# Single and paired changes in a minibinder against methylated-DNA--protein-cysteine methyltransferase

The binder covers a surface of methylated-DNA--protein-cysteine methyltransferase, a DNA repair enzyme, formed by two helical stretches and the loops leading into them. Nonpolar side chains lie there alongside arginine and lysine. The 71-residue binder meets this surface with its second and third helices.

Target sequence: MPAYFYESILGEICIAENNGEITNVYFPNEKLSLDMEIAEAPILKEANNQLQSYLKGQLKEFSLPLNPKGTEFMKKVWIALCEIPYGETASYKDIAEKIGSPKAARAVGLANNRNPIPIIIPCHRVIGKNGSLIGYGGGLELKKTLLSIEER

Starting binder sequence: MKIELTLSELRKFSEEQQENYLSKYGRPDMVINILALIDEVPESEEYLVIIEETDSKDPKDAYKITAKKLN

Predicted complex (target, then binder):
């Protein structure tokens, strides 16, 4: 699985792909996959270009092929996250209703917290009923940074 | 080892107990899937949750969790 490290205002991040599709984004100090091979595949370079433009406030929508690994339920959640517009937020209940599983908000929250492609799949746009920012690999500061970028 | 539990049996426990019990055996992804079933499947339907030992030498894959619709 090709992966490469990139410098950013968030620190050193790692982007991984498989067969030309993005599979993972890792924040600094996150546990990496044992199957990684350090190689800058062309799609990784493109993903980083879009990521850097997003972090500068210059890109509002990612255009990348994604293949996050998970169950069909988890994939439904992550697809629904991608439909939250830039600069907007949604609750776990909003997502549960959108995927046709209105009673499954706790499972939605757990799936959101296990998003393998943060930023690109915008799990930072989902907040708890009380406005909680918990559940982001980089912590509350990172989630606040991403939301602040989108408020411009 | 093989453990079989219905959704009806699992629903007798609190949400925290369900999560803790399933997490003893399943990877997080499968636990999330079963929790979604517990919450969404109407009481008129029944599933059997099956926890089995595998042949895997990887401790993370020592067990698998599957679900089978009964009616």
């Amino acid at each position: 699985m090709p992966a490469y490290f990139y410098e950013s205002i968030l620190g050193e991040i790692c982007i991984a792909e498989n067969n030309g599709e993005i599979t993972n984004v890792y924040f600094p100090n996150e546990k990496l996959s044992l199957d990684m091979e350090i190689a800058e595949a062309p799609i990784l370079k493109e993903a980083n270009n879009q990521l850097q433009s997003y972090l500068k406030g210059q890109l509002k929508e990612f255009s990348l092929p994604l293949n996050p690994k998970g169950t069909e339920f988890m994939k439904k959640v992550w697809i629904a996250l991608c439909e939250i517009p830039y600069g907007e937020t949604a609750s776990y209940k909003d997502i549960a209703e959108k995927i046709g599983s209105p009673k499954a908000a706790r499972a939605v929250g757990l799936a959101n917290n296990r998003n393998p492609i943060p930023i690109i799949i915008p799990c930072h746009r989902v907040i708890g009923k009380n406005g909680s920012l918990i559940g982001y690999g980089g912590g509350l500061e990172l989630k606040k940074t991403l939301l602040s970028i989108e408020e411009r | 080892m093989k453990i079989e539990l219905t959704l009806s049996e699992l629903r007798k426990f609190s949400e925290e107990q369900q999560e803790n019990y399933l997490s003893k055996y399943g990877r997080p992804d499968m636990v999330i899937n079963i929790l979604a079933l517990i919450d969404e499947v109407p009481e008129s339907e029944e599933y059997l949750v099956i926890i089995e030992e595998t042949d895997s030498k990887d401790p993370k894959d020592a067990y698998k969790i599957t679900a089978k619709k009964l009616n």

All structures and outcomes here are computed, with each effect obtained by comparing predicted interfaces, and none is measured. Each round alters the running best, initially the starting design, and is compared with it.

## Round 1: E40D

Binder E40, in helix 3, lies against S101 and K103 of a target loop and hydrogen-bonds to the backbone of K103 and A104. Predicted binding is enhanced by shortening it to aspartate, and E40D is carried forward.

D40 keeps these contacts except the bond to A104. The shorter side chain may hold its carboxylate against the loop with less loss of flexibility.

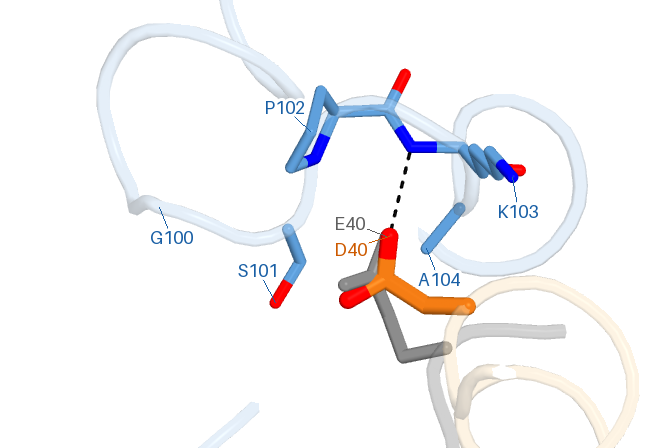
E40D beside target residues G100 to A104, with the old side chain in gray, the new one in orange and the target's residues in blue. The close-ups each come from a single predicted structure, whose polar contacts are dashed; a bond that most other predictions lack is treated as absent in the text.

## Round 2: A36L

Binder A36, in helix 3, rests against the ring of target F73. For predicted binding, A36L is very harmful, and alanine stays.

The variant cannot be placed reliably on the target. Alanine lets a helix approach closely, and leucine's branched side chain probably fits this space poorly.

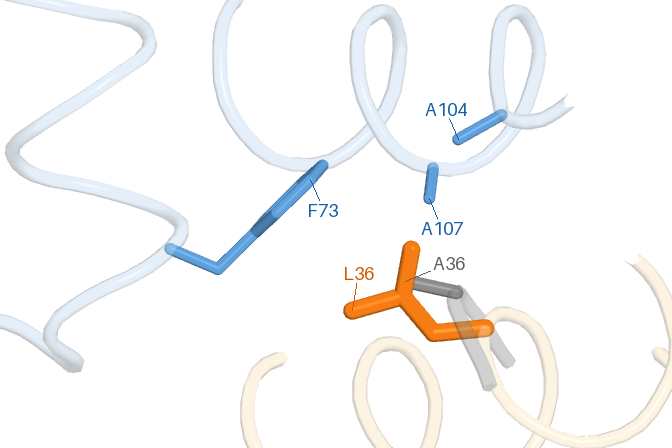
A36L with target F73, A104 and A107.

## Round 3: N33I

Binder N33, in helix 3, touches target T71 and hydrogen-bonds to it. Modelled binding by the N33I variant resembles that of the running best, which is kept.

Isoleucine still touches T71, but its side chain cannot form the hydrogen bond. Either that bond is worth little or nonpolar contact makes up for it.

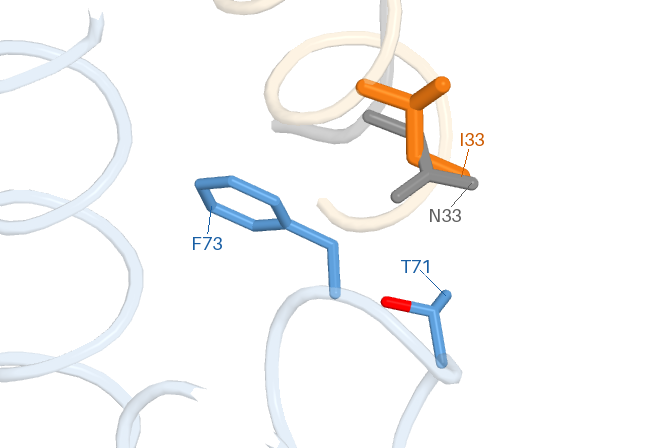
N33I with target T71 and F73.

## Round 4: F13L

Binder F13 sits in a loop and has no consistent contact with the target. With F13L, the binder is predicted to bind more tightly, and the change joins the running best.

L13 also stays clear of the target, so contacts do not explain the gain. An effect on the binder's own packing is possible.

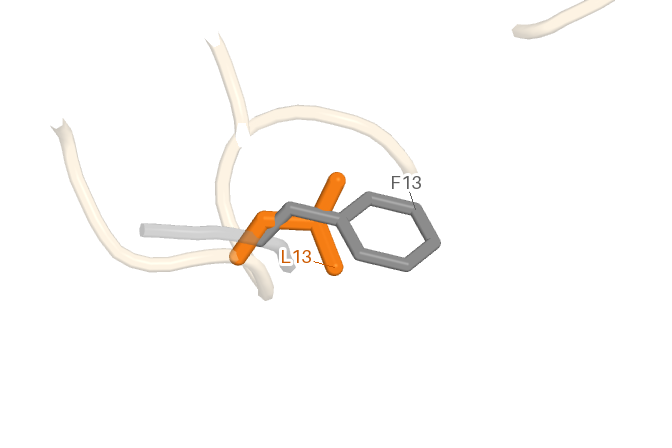
F13L, with no target residue near enough to be drawn.

## Round 5: Q18G

Binder Q18, in helix 2, hydrogen-bonds to target R106. Expected binding is greatly diminished by glycine at this position, and Q18 is retained.

No dependable binding arrangement emerges. Glycine removes the side chain that can hold R106 and also tends to destabilize helices, so either effect could be responsible.

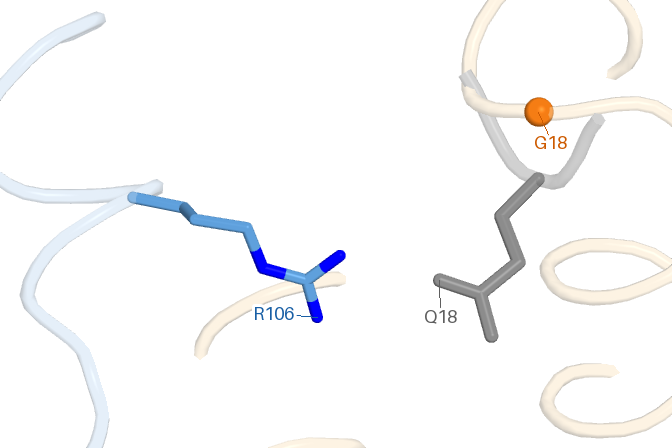
Q18G with target R106.

## Round 6: N33S/D40E

Binder N33 touches and hydrogen-bonds to target T71, while binder D40 lies against target S101 and K103 and bonds to the K103 backbone. For modelled binding, N33S/D40E is detrimental, and neither change is kept.

S33 retains the hydrogen bond but loses the close fit against T71. E40 keeps the backbone bond and the S101 contact but no longer nestles against K103. This round alone cannot apportion the loss.

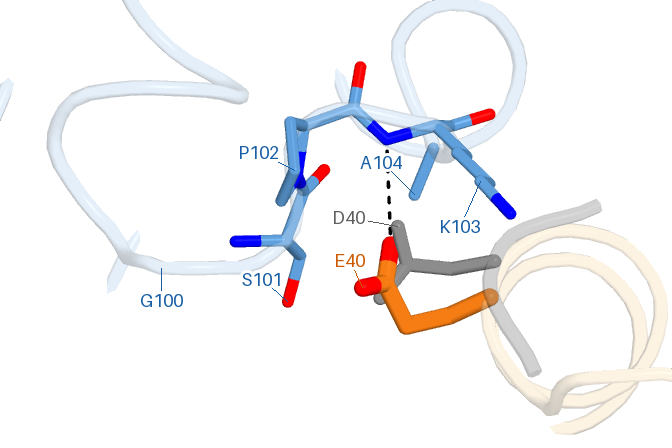
The D40E change with target residues G100 to A104.

## Round 7: E19D

Binder E19, in helix 2, forms a salt bridge with target R106. Predicted binding by the E19D variant trails that of the running best, so glutamate remains.

D19 has no lasting contact with the target. The charge is the same, which suggests that aspartate, one methylene shorter, cannot reach the arginine.

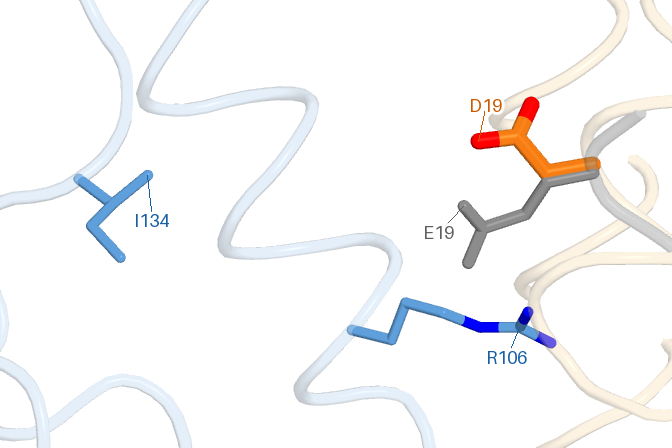
E19D with target R106 and I134.

## Round 8: D40V

Binder D40 sits against target S101 and K103 and accepts a hydrogen bond from the K103 backbone. With D40V, the binder is expected to bind far less tightly, and the change is dropped.

V40 touches only S101, and binder I32 loses contact with target A107. Valine's side chain cannot accept a hydrogen bond, and losing this anchor may shift helix 3.

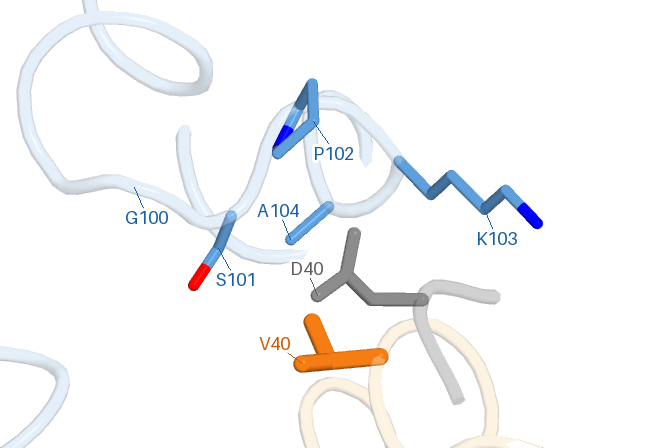
D40V with target residues G100 to A104.

## Round 9: D40E

Here D40E is examined alone, replacing the binder aspartate that meets target S101, K103 and the K103 backbone. Computed binding is diminished by it, and D40 stays.

E40 keeps the backbone bond and the S101 contact but loses its fit against K103. Together with round 1, this suggests that the shorter acid suits the loop better. D40E could also account for the loss in round 6, leaving the effect of N33S unresolved.

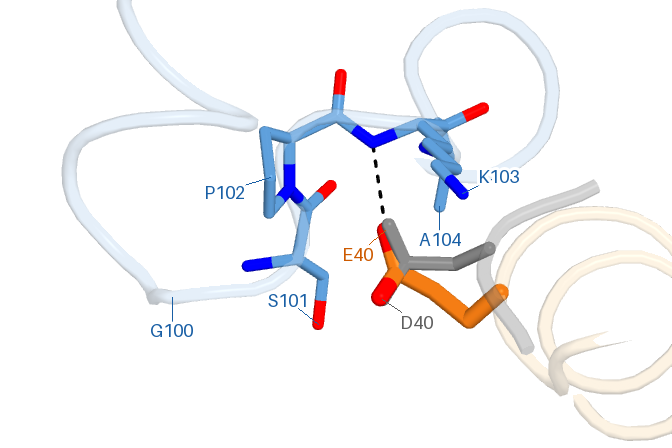
D40E beside target G100, S101, P102, K103 and A104.

## Round 10: Y21F/M30I

Neither binder Y21, in helix 2, nor binder M30, in helix 3, touches the target consistently. For predicted binding, Y21F/M30I is beneficial, and both changes are carried forward.

The new residues also lack persistent target contacts, leaving the gain unexplained at the interface. Removing a hydroxyl and replacing a flexible methionine might firm up the binder's fold, but neither change can be credited individually.

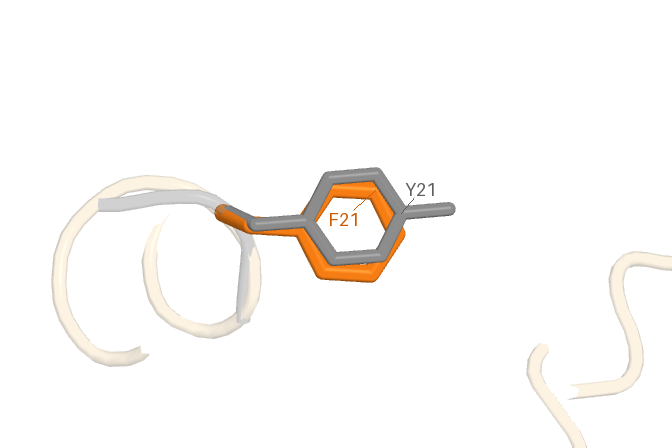
The Y21F change, with no target residue close enough to show.

## Round 11: N33D

Binder N33 lies against target T71 and shares a hydrogen bond with it. Modelled binding by the N33D variant surpasses that of the running best, and the variant takes its place.

D33 preserves both interactions. Since isoleucine does about as well as asparagine, the neutral hydrogen bond seems to add little. A carboxylate may accept a stronger one, or may benefit from the positive charge of this target surface.

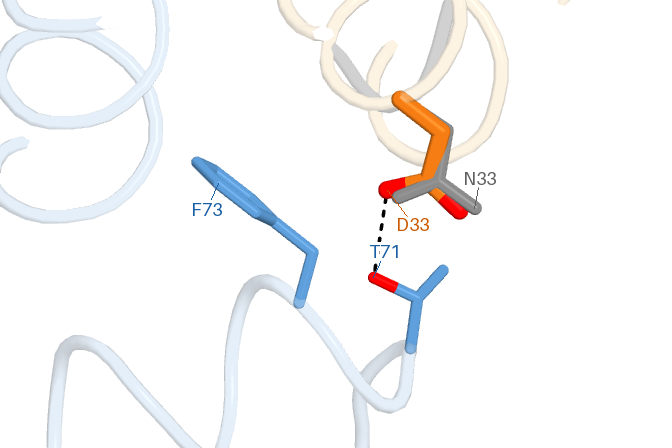
N33D with target T71 and F73.

## Round 12: I38Q

Binder I38, in helix 3, only grazes target R106. With I38Q, the binder is predicted to bind much less tightly, so isoleucine is retained.

Q38 grazes R106 too, while binder D40 loses its close fit against target K103. The local contacts do not explain so large a loss. Isoleucine may support the binder's core and thereby position helix 3.

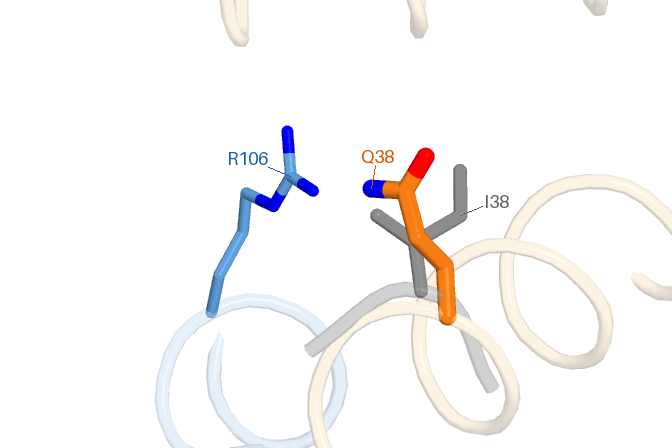
I38Q with target R106.

## Round 13: D39L

Binder D39, in helix 3, forms a salt bridge with target R106. Predicted binding is sharply diminished by leucine here, and the running best stands.

The position of this variant on the target is uncertain. Leucine is similar in shape to aspartate but uncharged, so the lost pairing with R106 is the likely cause.

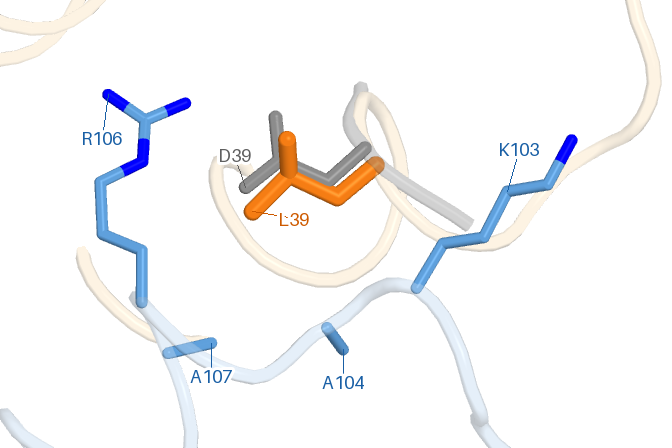
D39L, overlaid on the earlier design's pose, with target K103, A104, R106 and A107.

## Round 14: L35I

Binder L35, in helix 3, leans against target R106. For computed binding, L35I is essentially inconsequential, and leucine is kept.

I35 maintains the R106 contact and also reaches A107, without a clear benefit. Either isomer apparently supplies adequate nonpolar surface beside the arginine.

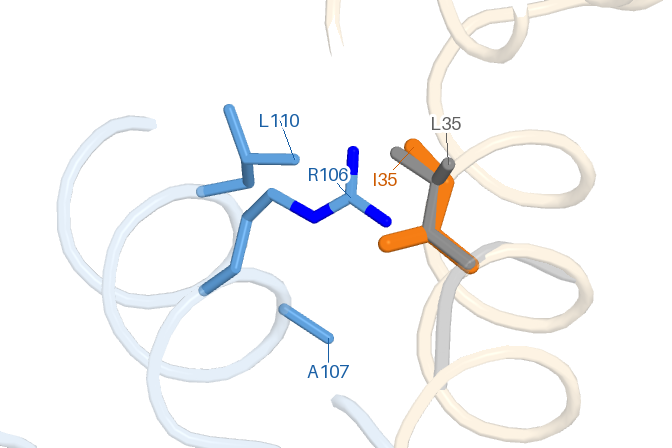
L35I with target R106, A107 and L110.

## Round 15: D40V

D40V is tested on the present running best, where binder D40 still touches target S101 and K103 and bonds to the K103 backbone. Expected binding by the variant falls far behind, and D40 is retained.

This time V40 touches only A104. Its contact differs from that in round 8, but the backbone bond is missing in both, which points to the need for an acceptor here.

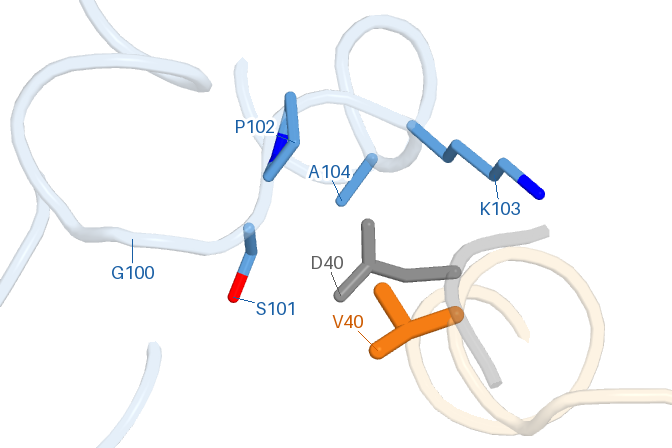
D40V beside target G100, S101, P102, K103 and A104.

## Round 16: L35D

Binder L35 lays its hydrocarbon side chain against target R106. With L35D, the binder is predicted to bind far more weakly, and the change is discarded.

The model finds no trustworthy placement for the complex. Although an acid might seem a natural partner for arginine, the tolerance of isoleucine suggests a nonpolar site, where shielding a carboxylate from water would be costly.

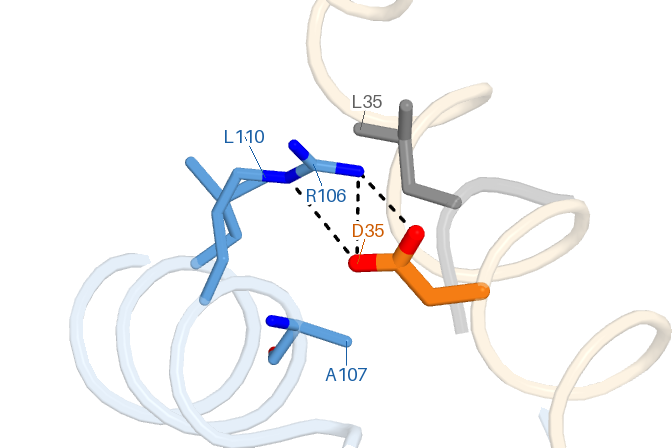
L35D with target R106, A107 and L110.

## Round 17: I32T

Binder I32, in helix 3, sits among target F73, A107, L110, A111 and R114. Modelled binding is strongly diminished by threonine in its place, and I32 stays.

T32 still touches F73, A107 and L110 and picks up M74, but loses A111 and R114. The smaller side chain probably underfills this largely hydrophobic patch while bringing a hydroxyl into it.

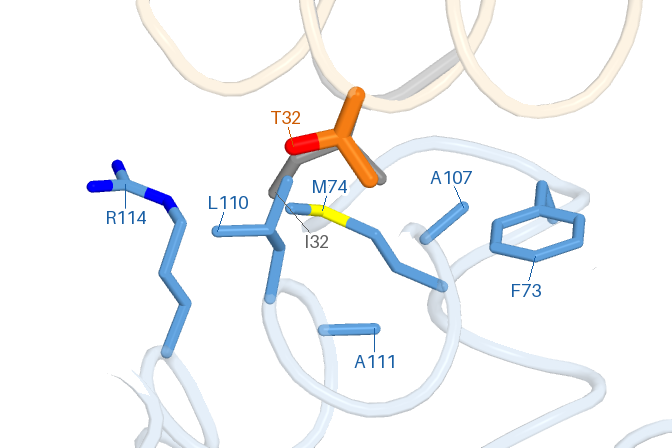
I32T with target F73, M74, A107, L110, A111 and R114.

## Round 18: A36F

Binder A36 presents its methyl group to target F73. For predicted binding, A36F is harmful, and alanine is kept.

F36 touches F73, S101, A104 and A107. Binder D39 gains contact with target A104, and binder D40 trades its close fit against target S101 for a hydrogen bond. Binder I32, however, loses target A107 and A111, so the ring may wedge the helix away from the hydrophobic patch. Leucine fares worse despite being smaller, so shape probably matters as well as size.

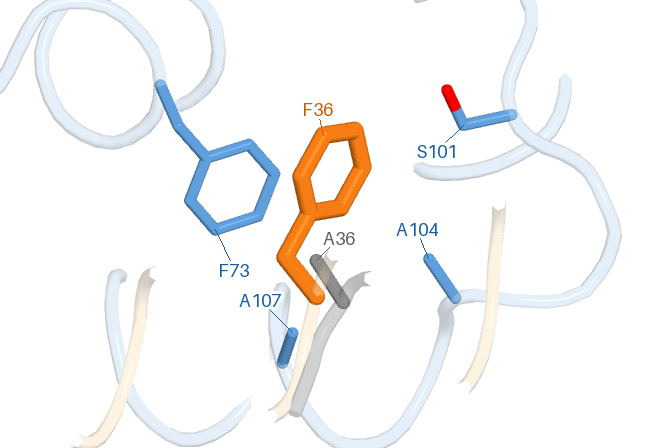
A36F with target F73, S101, A104 and A107.

## The final design

The overall best is the design from round 11, carrying F13L/Y21F/M30I/N33D/E40D. Its interface is modelled with confidence, and its predicted binding is far better than that of the starting design.

Final binder sequence: MKIELTLSELRKLSEEQQENFLSKYGRPDIVIDILALIDDVPESEEYLVIIEETDSKDPKDAYKITAKKLN

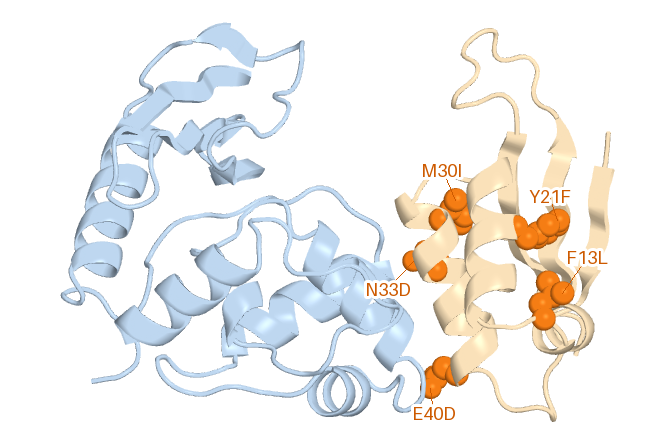
The whole final complex, with the target in pale blue, the binder in pale orange and side chains that differ from the start as orange spheres.

## What the target wants from a binder

The predictions favor a nonpolar center on binder helix 3, flanked by acids. Binder I32 fills the patch around target F73, A107, L110 and A111, position 35 takes leucine or isoleucine, and position 36 does best as alanine against target F73.

Target R106 is the main polar partner. The models favor surrounding it with binder Q18, D39 and a glutamate at position 19, where length appears to matter. Aspartate is preferred at binder position 40, against the target K103 backbone, and at position 33, against target T71. Binder E15 also contacts target R106, binder P28 touches target R114, and binder D29 pairs with R114, but these positions are untested.

The predictions argue against leucine or phenylalanine at binder position 36, threonine at 32, aspartate at 19 or 35, glycine at 18, glutamate at 40, and nonpolar replacements for D39 or D40. Binder residues with little or no target contact matter too: the models favor L13, the F21/I30 pair and keeping I38. Additional contacts alone, as with L35I and A36F, do not ensure better predicted binding.